Interviewer: A histidine on one of the target's helices faces an aspartate and a leucine of our minibinder. The target is an oxidoreductase molybdopterin-binding domain-containing protein, or possibly one domain of it.

Target sequence: MEHSGTAAAPHANDTAQREHELRAQDATISLTGDFQRPLTLTLNQLRAHASVRADPFDLRCFTTNRFIRKVDSYRGVLLKDLIEVAGLRNDRPGDFKRTIFIAVAHDGYAVTFSWHELFNTPIGERVLVAFERGDMPLSIDDGAPLLFSAADILPAPRHVKRLAGIVARVVAP

Starting binder: MTPEERQAAFVDVMLAAVPDPTYRRMSQFDSGELWTMAYSLDRAGAPIEEIRAAVDRFKEEWERRNG

In silico complex, binder last:
């Protein structure tokens, strides 16, 4: 017989609250740096727009070309669409075309995309920030939010689990 | 509505608009005009649904002229 509900409830609530706080910290994607409108977006907001379905592709080890797994049934938002919403700075003529975007995971793993790659090649139509698989939310334990570039010859290096944000940098030669 | 909630609602309008094939066919000048209009309404405090309708009308008019 439970003598008091407070002991079990306070400990359970503290743990659940800490887990919720961790999820809230992990539940955002920041767009920072040289964007016109730097933004922090929640995964829940982005999931409402997870209407783009990724075409399947094979994930292969970059070094050995060994098959790892098929990436299929993912849905999300194109990276280029997030960038468009945040907007590109163009303080000097052509700045937007000289911009690179750094996709950074929570553990510090980082990869880059150029403006031309995303907006002026077919690659940009297949760079997805995924929030769902099989019509179910993609969990943090499954690597949400997951960024991948399906058109890469070897996609594994730009398969970014636990995406934390995108940093825009106008490159000044 | 807090400023954060309003920003999120405005972003929702644009996240729905940007992937549209009509939007993707716009020149940077035309999409820039759409953004200028949408931001002008947002800064004026227009109801979010009014902004959404204005964005939709802009796309429909563009399609009629250029489709």
């Amino acid at each position: 017989m439970e003598h008091s509900g407070t002991a079990a409830a306070p400990h359970a609530n503290d743990t659940a609250q800490r887990e919720h706080e961790l999820r809230a910290q992990d539940a955002t994607i920041s767009l920072t740096g040289d964007f016109q409108r730097p933004l922090t977006l929640t995964l829940n907001q982005l999931r409402a727009h997870a209407s783009v379905r990724a075409d399947p592709f094979d994930l292969r080890c970059f070094t050995t070309n060994r098959f790892i797994r098929k990436v299929d049934s993912y849905r999300g938002v194109l990276l280029k669409d997030l960038i468009e919403v945040a907007g590109l700075r163009n303080d000097r003529p052509g700045d937007f075309k000289r911009t690179i975007f750094i996709a950074v995971a929570h553990d510090g793993y980082a990869v880059t995309f150029s403006w031309h790659e995303l907006f002026n090649t077919p690659i940009g139509e297949r760079v997805l920030v995924a929030f769902e698989r099989g019509d179910m939310p993609l969990s943090i334990d499954d690597g949400a939010p997951l960024l991948f570039s399906a058109a890469d010859i070897l996609p594994a290096p730009r398969h970014v689990k636990r995406l934390a944000g995108i940093v825009a940098r106008v490159v000044a030669p | 509505m807090t400023p954060e909630e309003r920003q999120a609602a405005f972003v929702d309008v644009m996240l729905a608009a940007v992937p549209d094939p009509t939007y993707r066919r716009m020149s940077q000048f035309d999409s820039g005009e759409l953004w200028t209009m949408a931001y002008s309404l947002d800064r004026a405090g227009a109801p979010i649904e009014e902004i959404r309708a204005a964005v939709d009308r802009f796309k429909e008019e563009w399609e009629r002229r250029n489709g």

How do they meet?

Designer: That histidine is target H49, and binder D12 and L15 lie against it. The binder's first helix also covers target L39, Q45 and V85, its second meets the acidic D81 and E84, and its third reaches R37 and F96. All structures here are computed, and every verdict on binding rests on a prediction of the interface, with nothing measured.

Interviewer: Take the binder changes R24V and W35H together. R24 forms a salt bridge with target D81, close to the like-charged K80, and W35 rests on target R37 and V85.

Designer: The candidate ranks far lower, with no reliable pose. Losing both a charge pair and a broad ring may explain it, but their effects can't be separated.

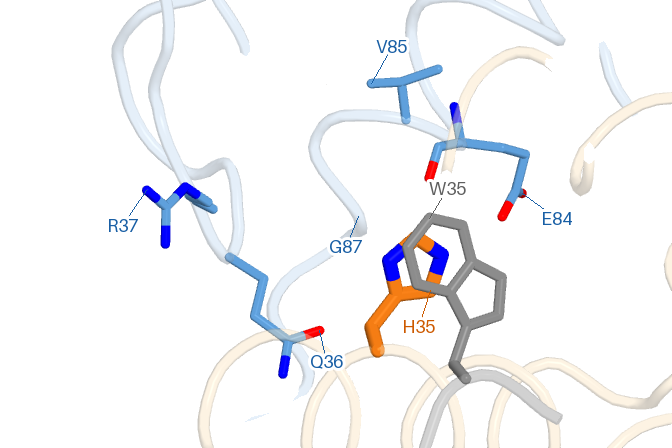
W35H near target R37, E84 and V85, with the old side chain gray, the new one orange and target residues blue. Here and below, any dashes link polar atoms that lie close in one sampled model; the text counts only contacts that most of the models share.

Interviewer: What about R24M with Y39F? Binder Y39 lies against target R37 and hydrogen-bonds to it.

Designer: Predicted binding is sharply reduced, and the placement is uncertain. Methionine can't form the salt bridge and phenylalanine lacks the hydroxyl, so either could matter.

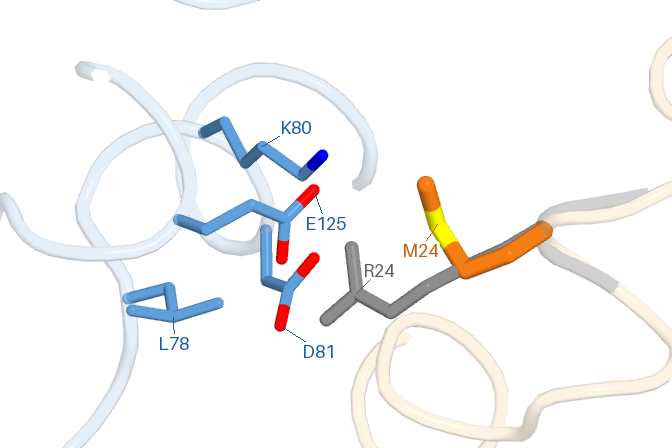
R24M with target L78, K80 and D81.

Interviewer: And W35F alone, shrinking the ring on target R37 and V85?

Designer: It ranks lower. F35 touches target E84 and V85, and binder M14 picks up V85, but the ring leaves R37. That loss may outweigh the gains.

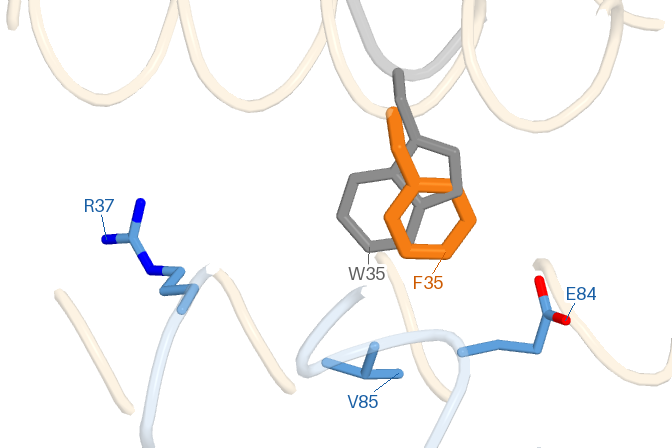
W35F with target R37, E84 and V85.

Interviewer: Suppose that same tryptophan becomes aspartate, W35D.

Designer: That ranks far lower, without a dependable pose. A short, charged side chain probably covers target V85 poorly, and may be repelled by E84.

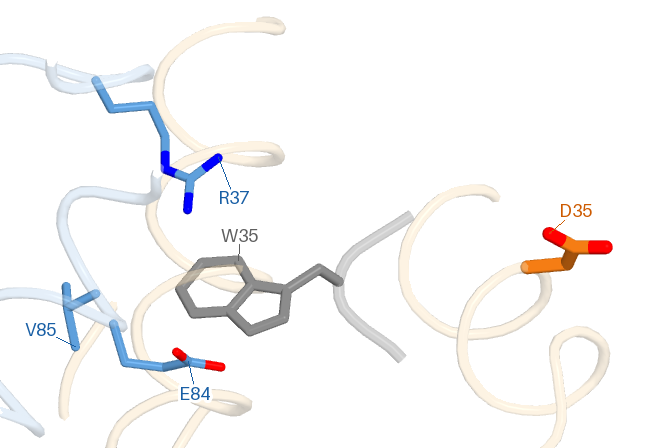
W35D beside target R37, E84 and V85.

Interviewer: Now combine W35F, Y39I and E49D. The aromatics both touch target R37, while binder E49, on the fourth helix, has no lasting contact.

Designer: Predicted binding is improved, making this the best design so far. F35 lies on target Q36, R37, A86 and G87, I39 keeps R37, and D49 stays out of contact. Binder V11 and L15 gain target Q45, and M14 gains V85. Since W35F alone ranks lower, its partners matter. Perhaps a smaller neighbour lets the ring settle differently, though neither partner is isolated.

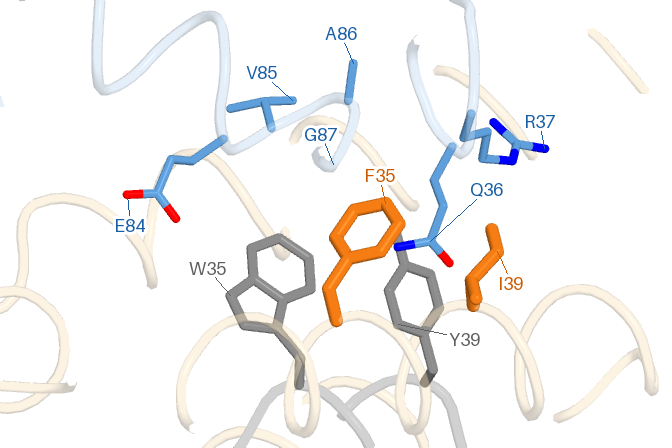
W35F and Y39I with target Q36, R37, A86 and G87.

Interviewer: With those carried forward, what does I39V do to the residue resting on target R37?

Designer: The ranking holds about level, so I39 stays. Valine still reaches R37, binder F35 adds target V85, and binder T36 hydrogen-bonds to target Q36. The extra carbon seems dispensable.

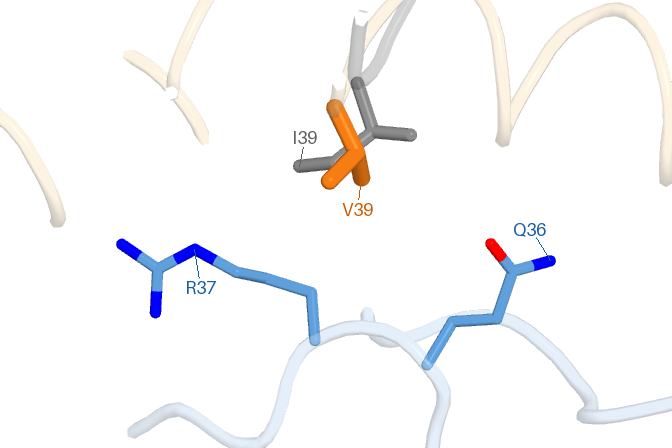
I39V with target Q36 and R37.

Interviewer: Binder A16 only grazes target H49. How does A16G fare?

Designer: Predicted binding is essentially unchanged, and A16 is kept. Glycine is just as peripheral. Binder D12 loses its hydrogen bond to target Q45, apparently at little cost.

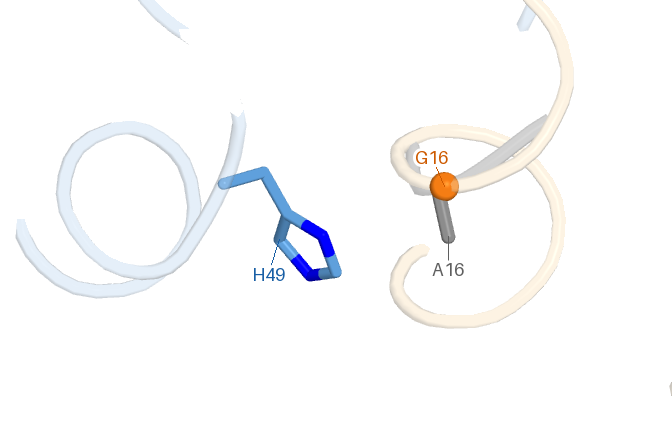
A16G next to target H49.

Interviewer: Consider R24H with D42W. Binder R24 pairs with target D81, and binder D42 with target R37.

Designer: This falls far below the best design so far, with no trustworthy pose. Histidine is short and mostly neutral, and tryptophan is uncharged, so both salt bridges are presumably gone. Every R24 replacement comes with another change, which leaves its own share uncertain.

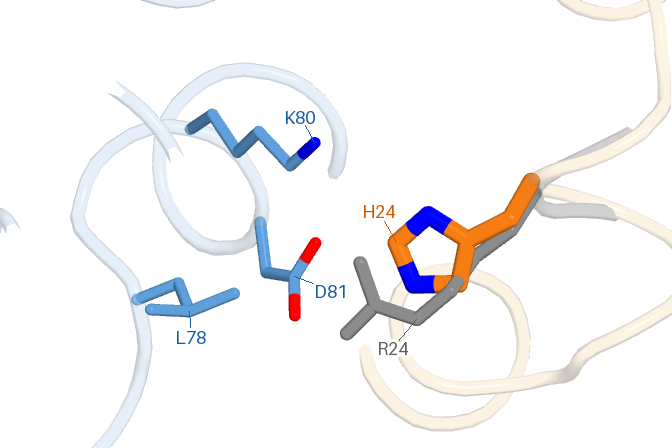
R24H with target L78, K80 and D81.

Interviewer: Binder Y23 leans on target E84 and hydrogen-bonds to it. What happens with Y23H?

Designer: Predicted binding is reduced. H23 makes no steady contact, probably for lack of reach. Binder S31 bonds to E84 instead, and R25 pairs with target D81, near K80. Meanwhile binder V11 and L15 leave target V85, and V18 leaves E84.

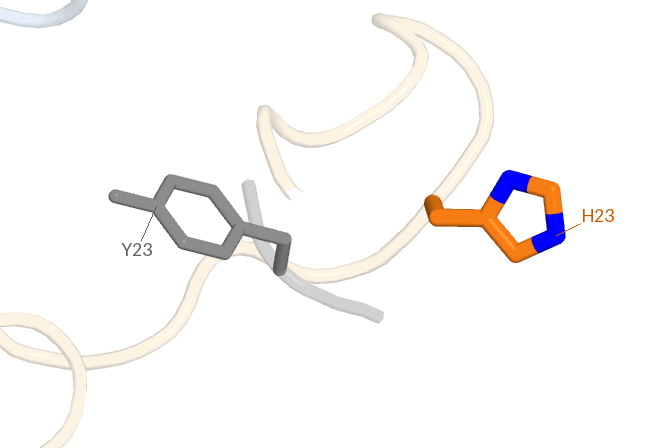
Y23H, with the old binder laid onto the new pose and no target residue near enough to draw.

Interviewer: How about L15M, A16Y and I39A? L15 nestles among target Q45, L46, H49 and V85, A16 skims H49, and I39 touches R37.

Designer: The candidate ranks about the same and isn't carried forward. M15 keeps L46, H49 and V85, Y16 remains marginal, and A39 loses contact. Binder V11 and D12 let go of target Q45. Methionine looks like a workable substitute for leucine, though the changes could offset one another.

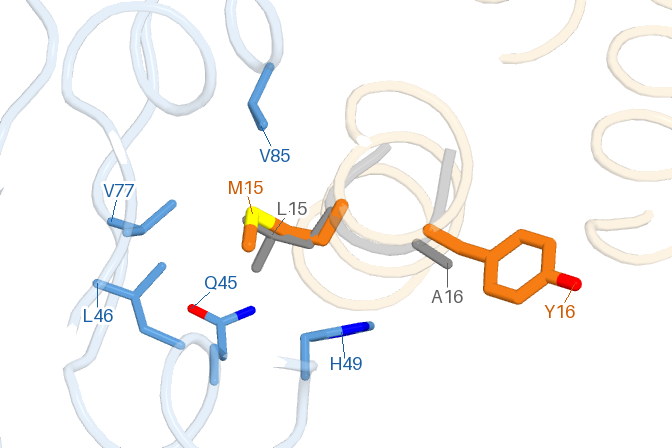
L15M and A16Y with target Q45, L46, H49 and V85.

Interviewer: Binder G32, on the third helix, makes no steady contact. What does G32M do?

Designer: It ranks higher and becomes the best design so far. M32 reaches target L88 and F96, likely burying hydrophobic surface that glycine leaves open. Methionine also suits a helix better. Binder Y23 gains a hydrogen bond to target D81, and S31 and F35 engage E84, while V11 and L15 lose V85 and V18 loses E84.

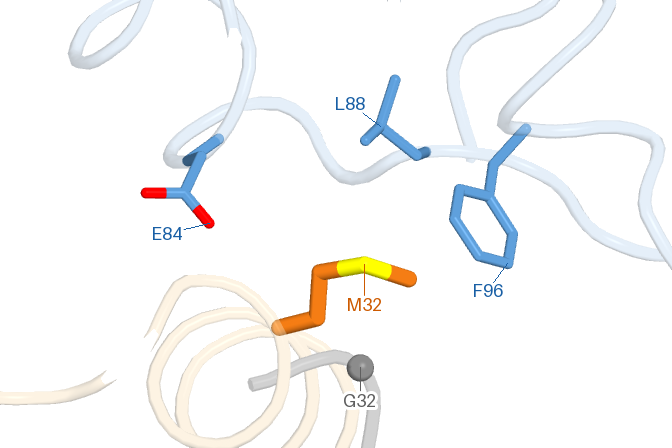
G32M with target E84, L88 and F96.

Interviewer: In that design, binder L15 sits against target Q45, L46 and H49. What about L15T?

Designer: Predicted binding is greatly reduced, and no convincing pose emerges. Threonine is shorter, partly polar and less suited to a helix, so it probably can't fill leucine's space.

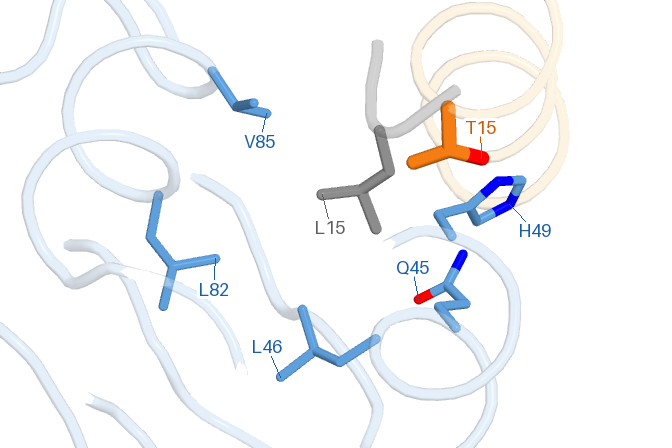
L15T with target Q45, L46 and H49.

Interviewer: Binder V18 touches target D81. And V18H?

Designer: It ranks lower. H18 keeps D81 and hydrogen-bonds to target E84. Binder Q7 bonds to target Q45 and the T40 backbone, and L15 reaches D81. But binder V11 comes off target L39 and L41, and the A8 backbone loses its bond to Q45. The larger ring may shift the first helix, trading useful packing for polar contacts.

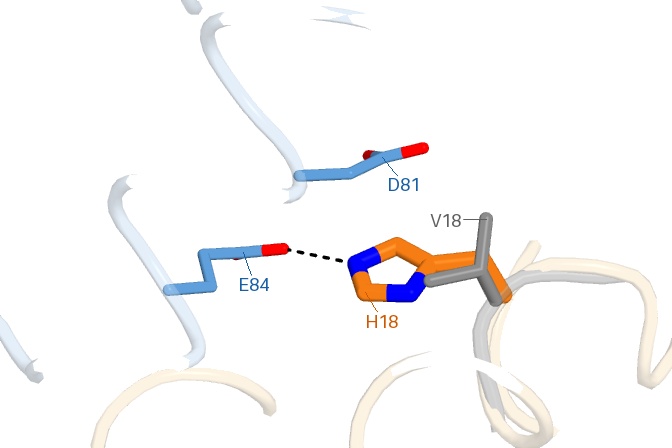
V18H with target D81 and E84.

Interviewer: Take L15Y with M32G, changing the leucine on target Q45, L46 and H49 and the methionine on L88 and F96.

Designer: The ranking drops steeply, and the pose is unreliable. Reverting to glycine presumably gives up the methionine's packing. Earlier designs dock with G32, though, so I suspect tyrosine is also too bulky at 15.

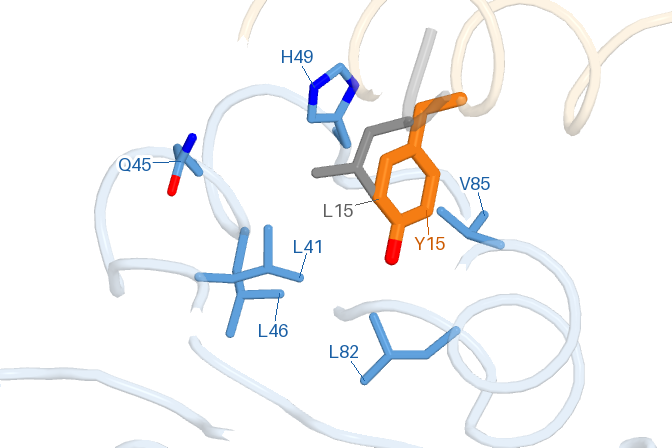
L15Y with target L41, Q45, L46 and H49.

Interviewer: What if that leucine becomes lysine, L15K, with nothing else changed?

Designer: Far lower, with no credible placement. Lysine has the length, but it would probably bury a charge beside the hydrophobic target L46.

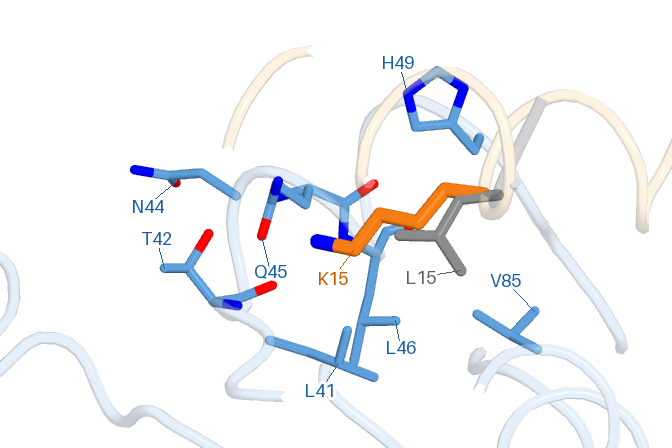
L15K among target Q45, L46, H49 and V85.

Interviewer: And L15S with P19D? Binder P19 sits in a loop and, like L15, touches target H49.

Designer: Predicted binding is heavily reduced, and the model finds no settled pose. Serine likely leaves a gap, as threonine may, and losing proline could loosen the loop. The blame can't be divided.

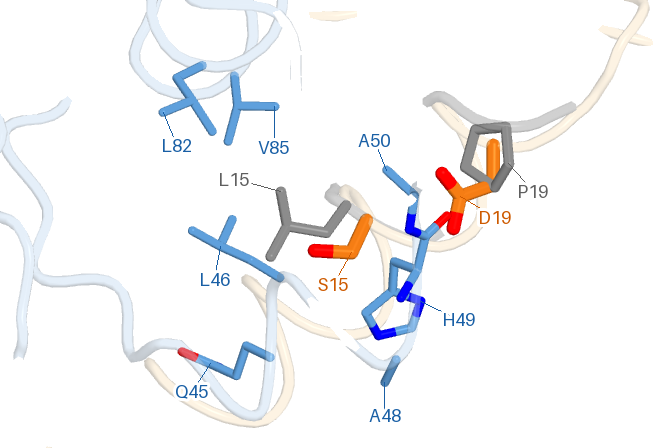
L15S and P19D with target Q45, L46, H49 and A50.

Interviewer: What about Q28H with K59L? Binder Q28 rests on target W115, and K59, on the fourth helix, has no regular contact.

Designer: This candidate ranks higher and takes over as the best design so far. H28 hydrogen-bonds to target E84 and W115, and lies against both of them and F119. A ring that can hydrogen-bond plausibly suits this mixed aromatic and acidic patch. L59 stays off the target, but an indirect contribution can't be excluded.

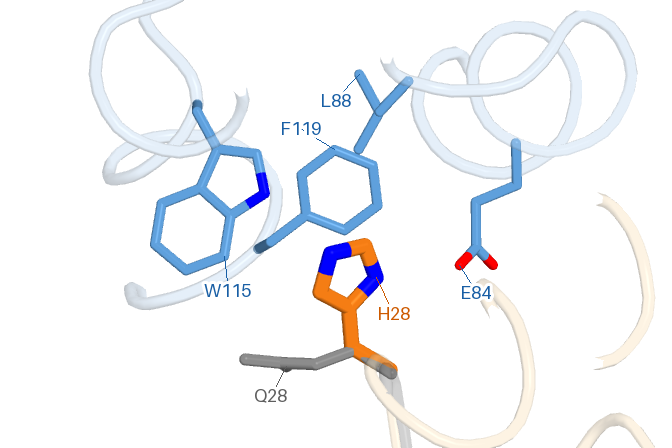
Q28H with target E84, W115 and F119.

Interviewer: Which design is best overall?

Designer: That one, carrying Q28H, G32M, W35F, Y39I, E49D and K59L. It ranks far above the start, with a confidently predicted interface.

Final binder: MTPEERQAAFVDVMLAAVPDPTYRRMSHFDSMELFTMAISLDRAGAPIDEIRAAVDRFLEEWERRNG

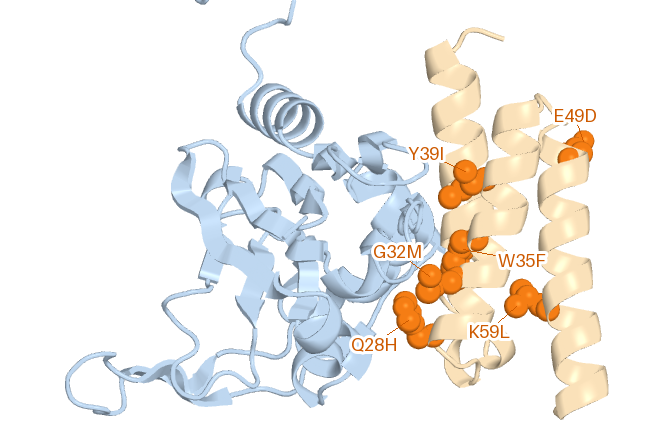
The whole final complex, with the target pale blue, the binder pale orange and side chains that differ from the start as orange spheres.

Interviewer: So what does this target want from a binder?

Designer: The predictions favor a hydrophobic face on the first helix, with V11 on target L39 and L41, M14 on V85, and leucine, or perhaps methionine, at 15 against L46 and H49. Valine does better than histidine at 18. They favor keeping binder Y23 and R24 at the acidic target D81 and E84, and binder D42 opposite target R37, though neither salt bridge is tested alone.

On the third helix, they favor histidine at 28 by target W115 and F119, and methionine at 32 on L88 and F96. Position 35 suits a hydrophobic aromatic, with phenylalanine favored only alongside Y39I and E49D. Binder positions 16 and 39 look more forgiving. The predictions argue against short polar or charged residues at 15, probably bulky rings there too, an acid at 35, and shortening Y23 to histidine.